Designing a nanobody against a ribonuclease P protein

The target was the protein component of ribonuclease P, the enzyme that trims the 5′ ends of precursor tRNAs, from Cytophagales. The site was a largely helical face with a neighboring loop.

Target sequence: MFNFPVSERLKSKKIIKQLFSKGKDEFVFPLKVKFILHQTPSSVPPQVLFTVPKRNFKHAVDRNAIKRLLKEAYRLNKHLLKDKAGNYKIATIGFVYIAKEKLPFERIQRKTILIFERFNEKTS

Starting nanobody: QVQLVESGGGLVQAGGSLRLSCAASGFTTSIFFMAWYRQAPGKEREWVAAIFMSTGLEKYADSVKGRFTISRDNAKNTVYLQMNSLKPEDTAVYYCYVVDDRMYWGQGTQVTVSA

Modelled complex:
Amino acid sequence: MFNFPVSERLKSKKIIKQLFSKGKDEFVFPLKVKFILHQTPSSVPPQVLFTVPKRNFKHAVDRNAIKRLLKEAYRLNKHLLKDKAGNYKIATIGFVYIAKEKLPFERIQRKTILIFERFNEKTS
Amino acid sequence: QVQLVESGGGLVQAGGSLRLSCAASGFTTSIFFMAWYRQAPGKEREWVAAIFMSTGLEKYADSVKGRFTISRDNAKNTVYLQMNSLKPEDTAVYYCYVVDDRMYWGQGTQVTVSA
């Protein structure tokens, strides 16, 4: 089952500030990603934020369409973030879409999976 | 020119075992992720197991944890799914899924588990 409840959506302004100022970086075009690790792996799923910069997409309908694609790619693949014990090493993730055009869902999903490969390399 | 050849499906009694293979060829870039999905009649395709090729890290759906084992042979560009303690609810078409600079699906191999 591929759920993505509202409780996993990052809303805290304080945590968002920490994420972008102190978070670790990973980059796989069209995604720039910031993340923070749990101090100890936790059963609590990551809190996740999705950003589409206004400077690249003037119209809110376009930004919202891209956000939906980012959320769907995450929803379908976030199970890959669990370790063998059912725990998560990553506490917080911020996705930033940096392409200047709307890319097909298949490419966004593929790059999301590749980002998770980068996470595995940085957390093992 | 990209080819995925799935094999190892068949009919087996509950409690039995099967080993699926997916041999990948014709790829010009490095495969970084391989997975198994399955689709039962009237249901959505669901993820079963995955392996990240650079680290060898294995991931499993909760419904198959402890019963299924994914493994790889990098020299042959092949991934395997060892399926033990099979149940009738494991009956499905099993699809190989491979990611390099694109995403590819195999043709599927039927697994049928009789009570």

Residues are numbered sequentially along each chain, without an antibody numbering scheme. All structures and binding effects here came from computer prediction, not laboratory tests. Each mutant was compared with the parent sequence, meaning the best design up to that point.

1. The way I saw it, Thr55Ser with Tyr97Phe was a predicted gain for binding, and the pair became part of the parent sequence. In CDR2, Thr55 had grazed target Glu121, while serine made no lasting contact. In CDR3, Phe97 settled against target Ile113, which tyrosine had only brushed. Shedding a hydroxyl may have suited that greasy neighbor, though neither mutation was tested alone.

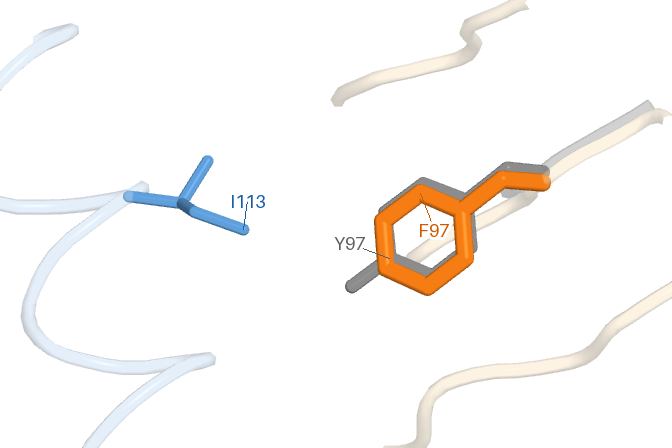
Tyr97Phe beside target Ile113, with the old side chain in gray, the new one in orange and the target in blue. Only one of the repeated predictions is pictured each time, with dashes for its possible hydrogen bonds; the discussion ignores those that don't recur across predictions.

2. Val99Glu reduced predicted binding. This CDR3 valine had rested against target Arg110. Glutamate formed salt bridges with Arg110 and Lys111, but the nanobody adopted a different pose, so the charge pairing may have come at the expense of the wider fit.

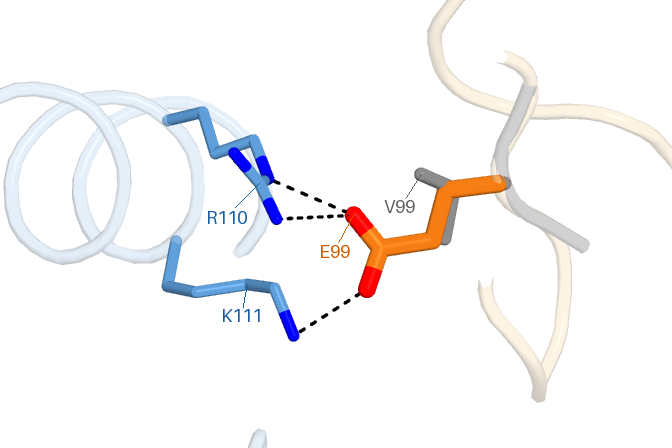
Val99Glu near target Arg110 and Lys111, with the old binder overlaid on the new pose.

3. The Asp100Ser and Met103Ser mutant performed worse than the parent sequence in the model. Position 100 lost its backbone hydrogen bond to target Arg110. Met103 had lain across target Glu106, Gln109 and Arg110, whereas serine reached only Glu106. Its hydrogen bonds there apparently could not cover the losses.

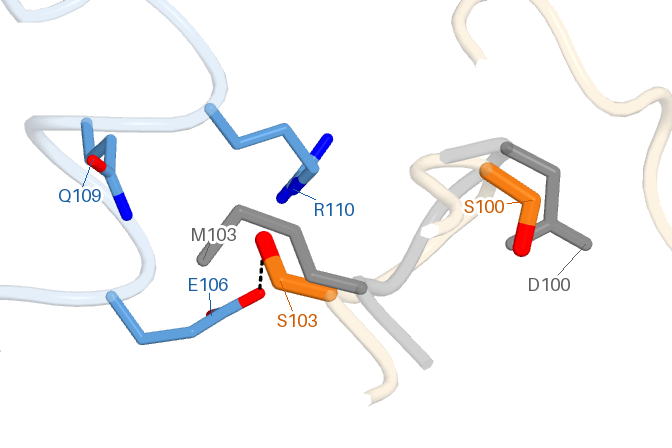
Met103Ser and Asp100Ser with target Glu106, Gln109 and Arg110.

4. Carrying Ser54Tyr and Met103Tyr, the binder formed a weaker predicted interaction. Tyr54 in CDR2 leaned on target Glu117 and hydrogen-bonded to it through the backbone, replacing serine's bond. Tyr103 kept target Glu106 and Arg110 but missed Gln109. Binder Phe52 and Ser55 gained contacts, so the decline had no obvious single cause.

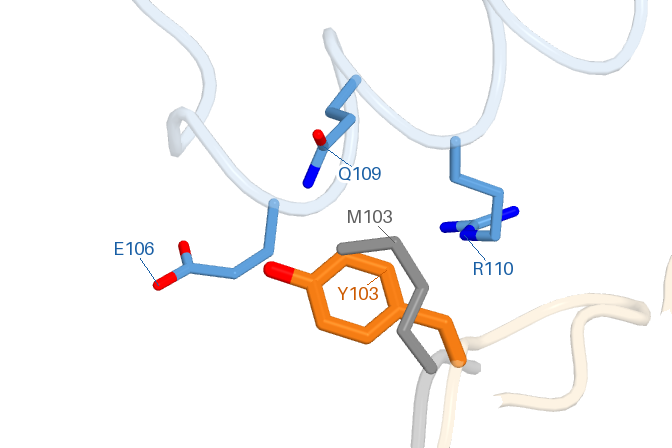
Met103Tyr with target Glu106, Gln109 and Arg110.

5. Phe32Leu with Lys59Gly was a large predicted loss, leaving no reliable pose. Phe32 in CDR1 had covered target Ile113 and Leu114. Lys59 in CDR2 had hydrogen-bonded to the backbone of target Leu80 and Lys82, which glycine has no side chain to reach. Either mutation could have been responsible.

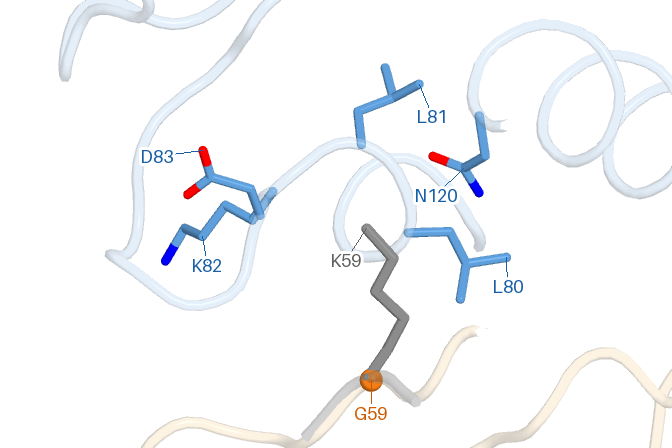
Lys59Gly overlaid on the earlier pose, near target Leu80, Lys82 and Asn120.

6. Together, Phe32Met, Phe33Glu and Met103Val sharply reduced predicted binding, and the model could not place the nanobody with confidence. Phe33 in CDR1 had sat against target Leu80 and Ile113. A charge among those hydrocarbons was plausibly costly, but the contacts of Phe32 and Met103 were also at stake.

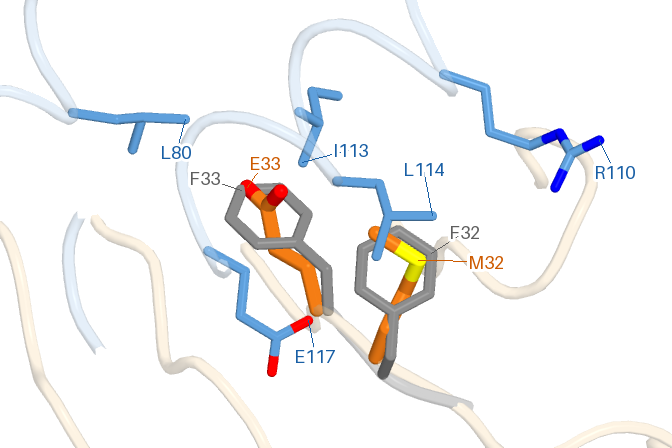
Phe32Met and Phe33Glu overlaid on the earlier pose, near target Leu80, Ile113 and Leu114.

7. The Phe52Ser and Asp101Phe mutant fared far worse in the prediction, with no dependable pose. Phe52 in CDR2 had touched target Leu80 and Glu117, and Asp101 in CDR3 had made a backbone hydrogen bond to target Arg110. Losing the ring or losing the acid beside that arginine could have explained it.

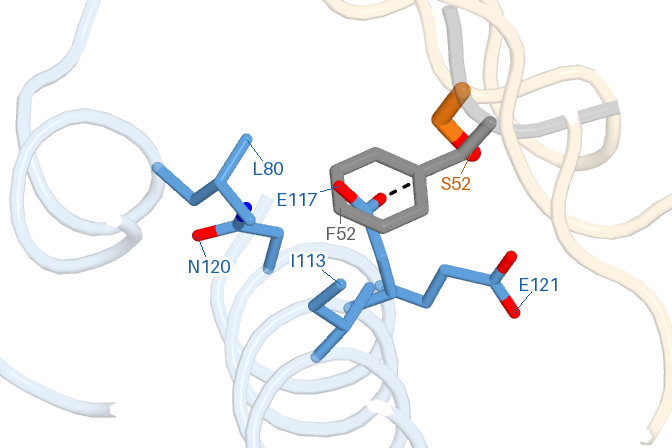
Phe52Ser near target Leu80, Ile113 and Glu117.

8. With Phe33Tyr, Phe52Val and Leu57Ile, the predicted interaction was much weaker and the pose unresolved. Both rings facing target Leu80 had changed, one gaining a hydroxyl and the other giving way to a small side chain. CDR2's contact with target Asn120, through Leu57, was altered too, so blame could not be assigned.

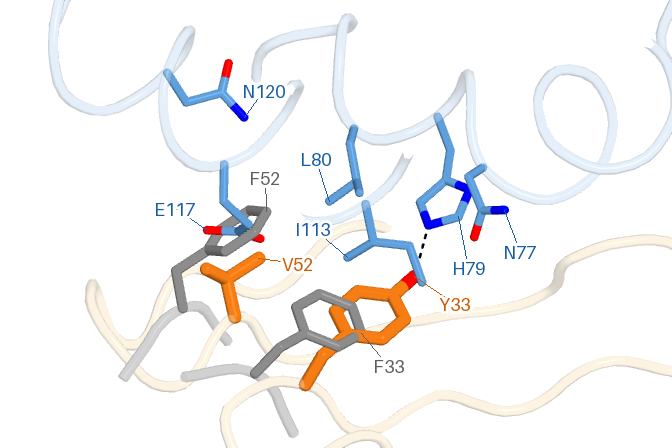
Phe33Tyr and Phe52Val near target Leu80, Ile113 and Glu117.

9. I read Phe32Tyr with Asp100Trp as a loss for predicted binding. Tyr32 kept target Leu114 but let go of Ile113, and Trp100 only skimmed Arg110, where aspartate had made a backbone hydrogen bond. Both larger side chains thus engaged the target less.

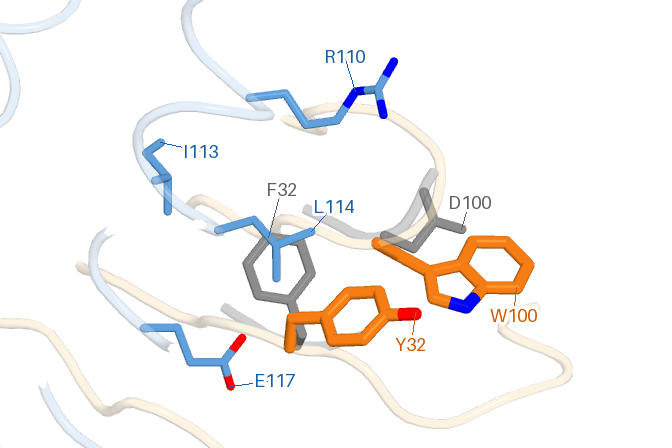
Phe32Tyr and Asp100Trp with target Arg110, Ile113 and Leu114.

10. Ser54Arg improved predicted binding and joined the parent sequence. Serine's hydrogen bond to target Glu117 became a salt bridge. With Glu121 also nearby, a long, positive side chain probably suited this acidic stretch of helix.

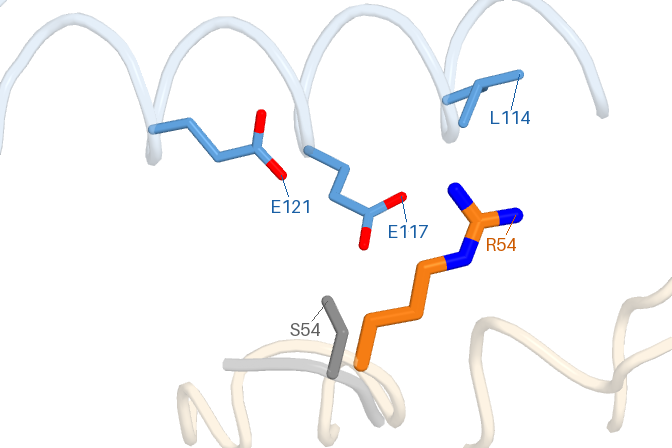
Ser54Arg with target Leu114, Glu117 and Glu121.

11. The Leu57Ile form performed on a par with the parent sequence in the model and was not kept. Isoleucine met target Asn120 just as leucine had, and binder Phe52 picked up target Leu80. This tolerance pointed to the ring mutations as the likelier trouble in mutant 8.

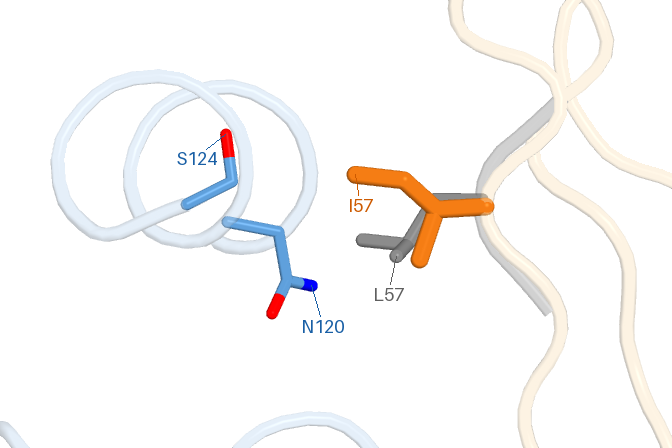
Leu57Ile beside target Asn120 and Ser124.

12. Carrying Asp100Ser, the binder matched the predicted interaction of the parent sequence, which stayed unchanged. In this background, both residues merely grazed target Arg110. Binder Trp47 and Phe52 gained hydrophobic contacts while Arg54 lost its salt bridge, perhaps an even trade. That made Met103Ser the stronger suspect in mutant 3.

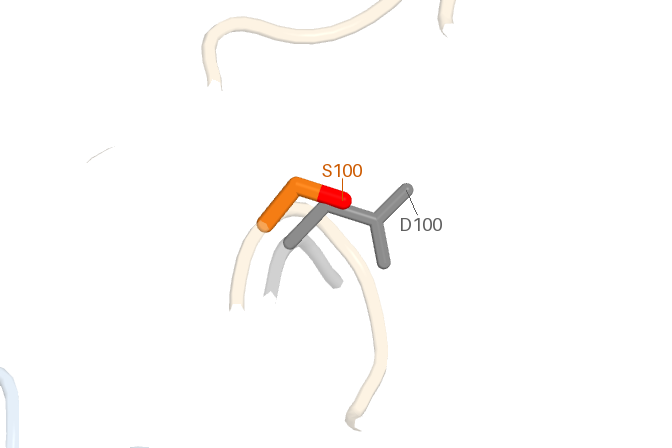
Asp100Ser, with no target residue close enough to be drawn.

13. Met53Val, Asp100Ser and Met103Ser amounted to a large loss in predicted binding. Val53 in CDR2 brushed target Glu117, where methionine had made no steady contact, and Ser103 again gave up Gln109 and Arg110. The Arg54 salt bridge also went, but that had happened harmlessly with Asp100Ser alone, implicating position 53, position 103 or both.

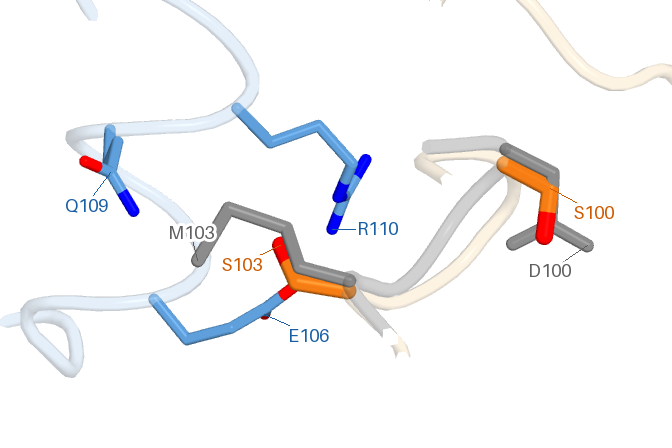
Met103Ser and Asp100Ser near target Glu106, Gln109 and Arg110.

14. Phe33Leu cut predicted binding severely. Leucine still reached target Ile113 but no longer Leu80. Neither a gained contact between binder Phe52 and Leu80 nor a salt bridge from Arg54 to target Glu121 made up for it. The ring seemed necessary to span this hydrophobic patch.

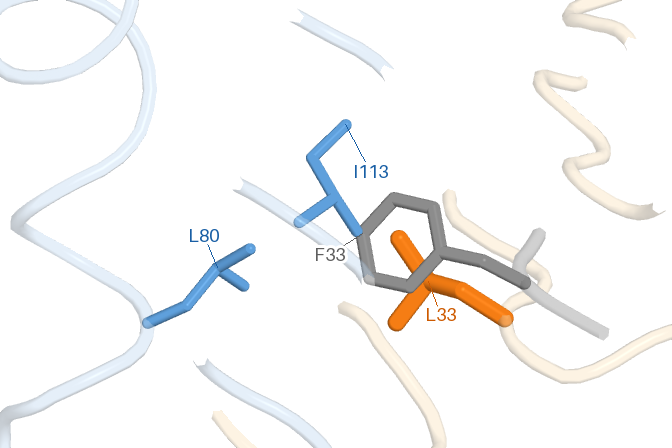
Phe33Leu with target Leu80 and Ile113.

15. The Phe32Ile form did better in the prediction and became the parent sequence. Isoleucine kept target Leu114 and traded Ile113 for Arg110. Binder Phe52 now reached Ile113 and, along with framework Trp47, Leu80. Asp101 lost its backbone bond to Arg110 and Met103 slipped off Glu106, but the compact side chain may have let the hydrophobic center seat better.

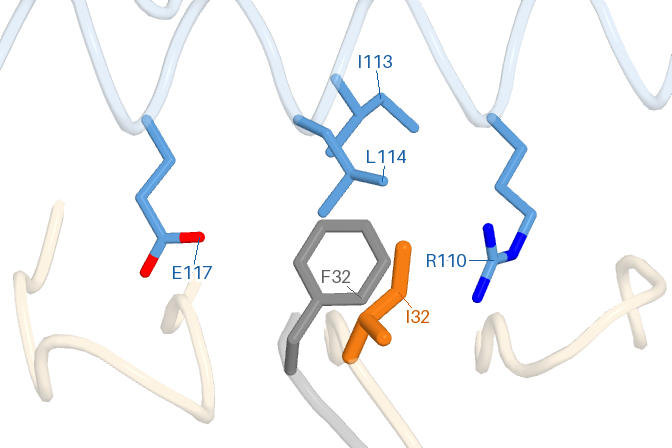
Phe32Ile with target Arg110, Ile113, Leu114 and Glu117.

16. With Ile32Tyr, Phe52Asn and Asp101Pro, the modelled interaction was far weaker. Tyr32 left target Arg110 and hydrogen-bonded to Glu121. Asn52 bonded to Glu117 and Glu121 but abandoned Leu80 and Ile113. Pro101 had a backbone bond to Arg110 in place of aspartate's salt bridge, and Arg54 lost Glu117. The new hydrogen bonds seemed a poor exchange for hydrophobic contact and charge pairing.

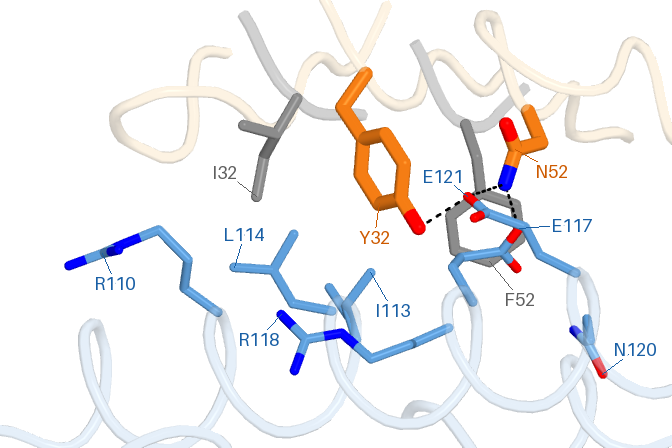
Ile32Tyr and Phe52Asn near target Arg110, Ile113, Glu117 and Glu121.

17. Thr29Phe, Leu57Ile and Asp101Glu were, as I saw it, a predicted gain, and all were kept. Position 29 in CDR1 made no lasting target contact before or after. Ile57 added target Glu121 to Asn120, Glu101 preserved the salt bridge to Arg110, and Phe52 gained target Phe116. Leu57Ile had been neutral earlier, and these contacts did not reveal which mutation mattered.

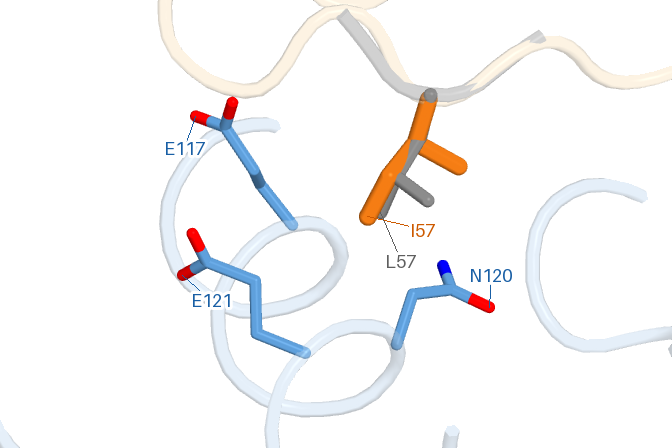
Leu57Ile with target Glu117, Asn120 and Glu121.

Mutant 17 was the best design overall, with a confidently modelled interface and far better predicted binding than the start. It carried Thr29Phe, Phe32Ile, Ser54Arg, Thr55Ser, Leu57Ile, Tyr97Phe and Asp101Glu.

Final nanobody: QVQLVESGGGLVQAGGSLRLSCAASGFTFSIIFMAWYRQAPGKEREWVAAIFMRSGIEKYADSVKGRFTISRDNAKNTVYLQMNSLKPEDTAVYYCFVVDERMYWGQGTQVTVSA

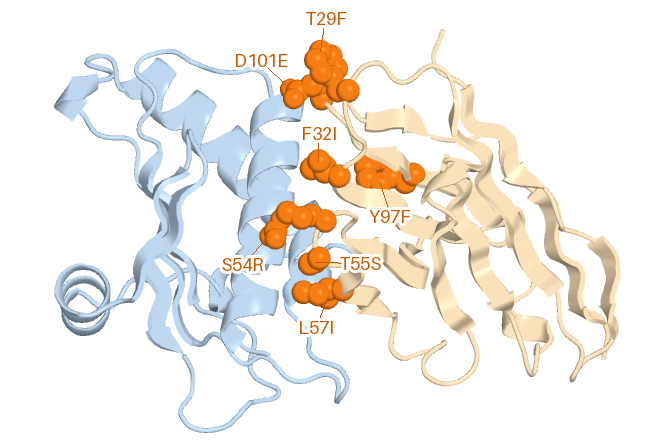
The final complex, with the target in pale blue, the binder in pale orange and side chains that differ from the start as orange spheres.

The predictions favored an aromatic center, with binder Phe33, Trp47 and Phe52 covering target Leu80 and both phenylalanines reaching Ile113. Beside it, a compact isoleucine at binder position 32 suited target Leu114 and Arg110. Around that center, they favored Arg54 and Ser55 facing target Glu117 and Glu121, leucine or isoleucine at 57 against Asn120, and Val99, an acid at 101 and Met103 around Arg110. Binder Lys59, Asp62 and Lys65 held the target's Leu80 to Lys84 stretch through polar contacts.

The clearest things to avoid in the models were leucine at binder position 33 and glutamate at 99. Every mutant that replaced Phe52, Lys59 or Met103 also fell back, though always with other mutations present. Extra hydrogen bonds or salt bridges did not rescue predicted binding when the hydrophobic fit was given up.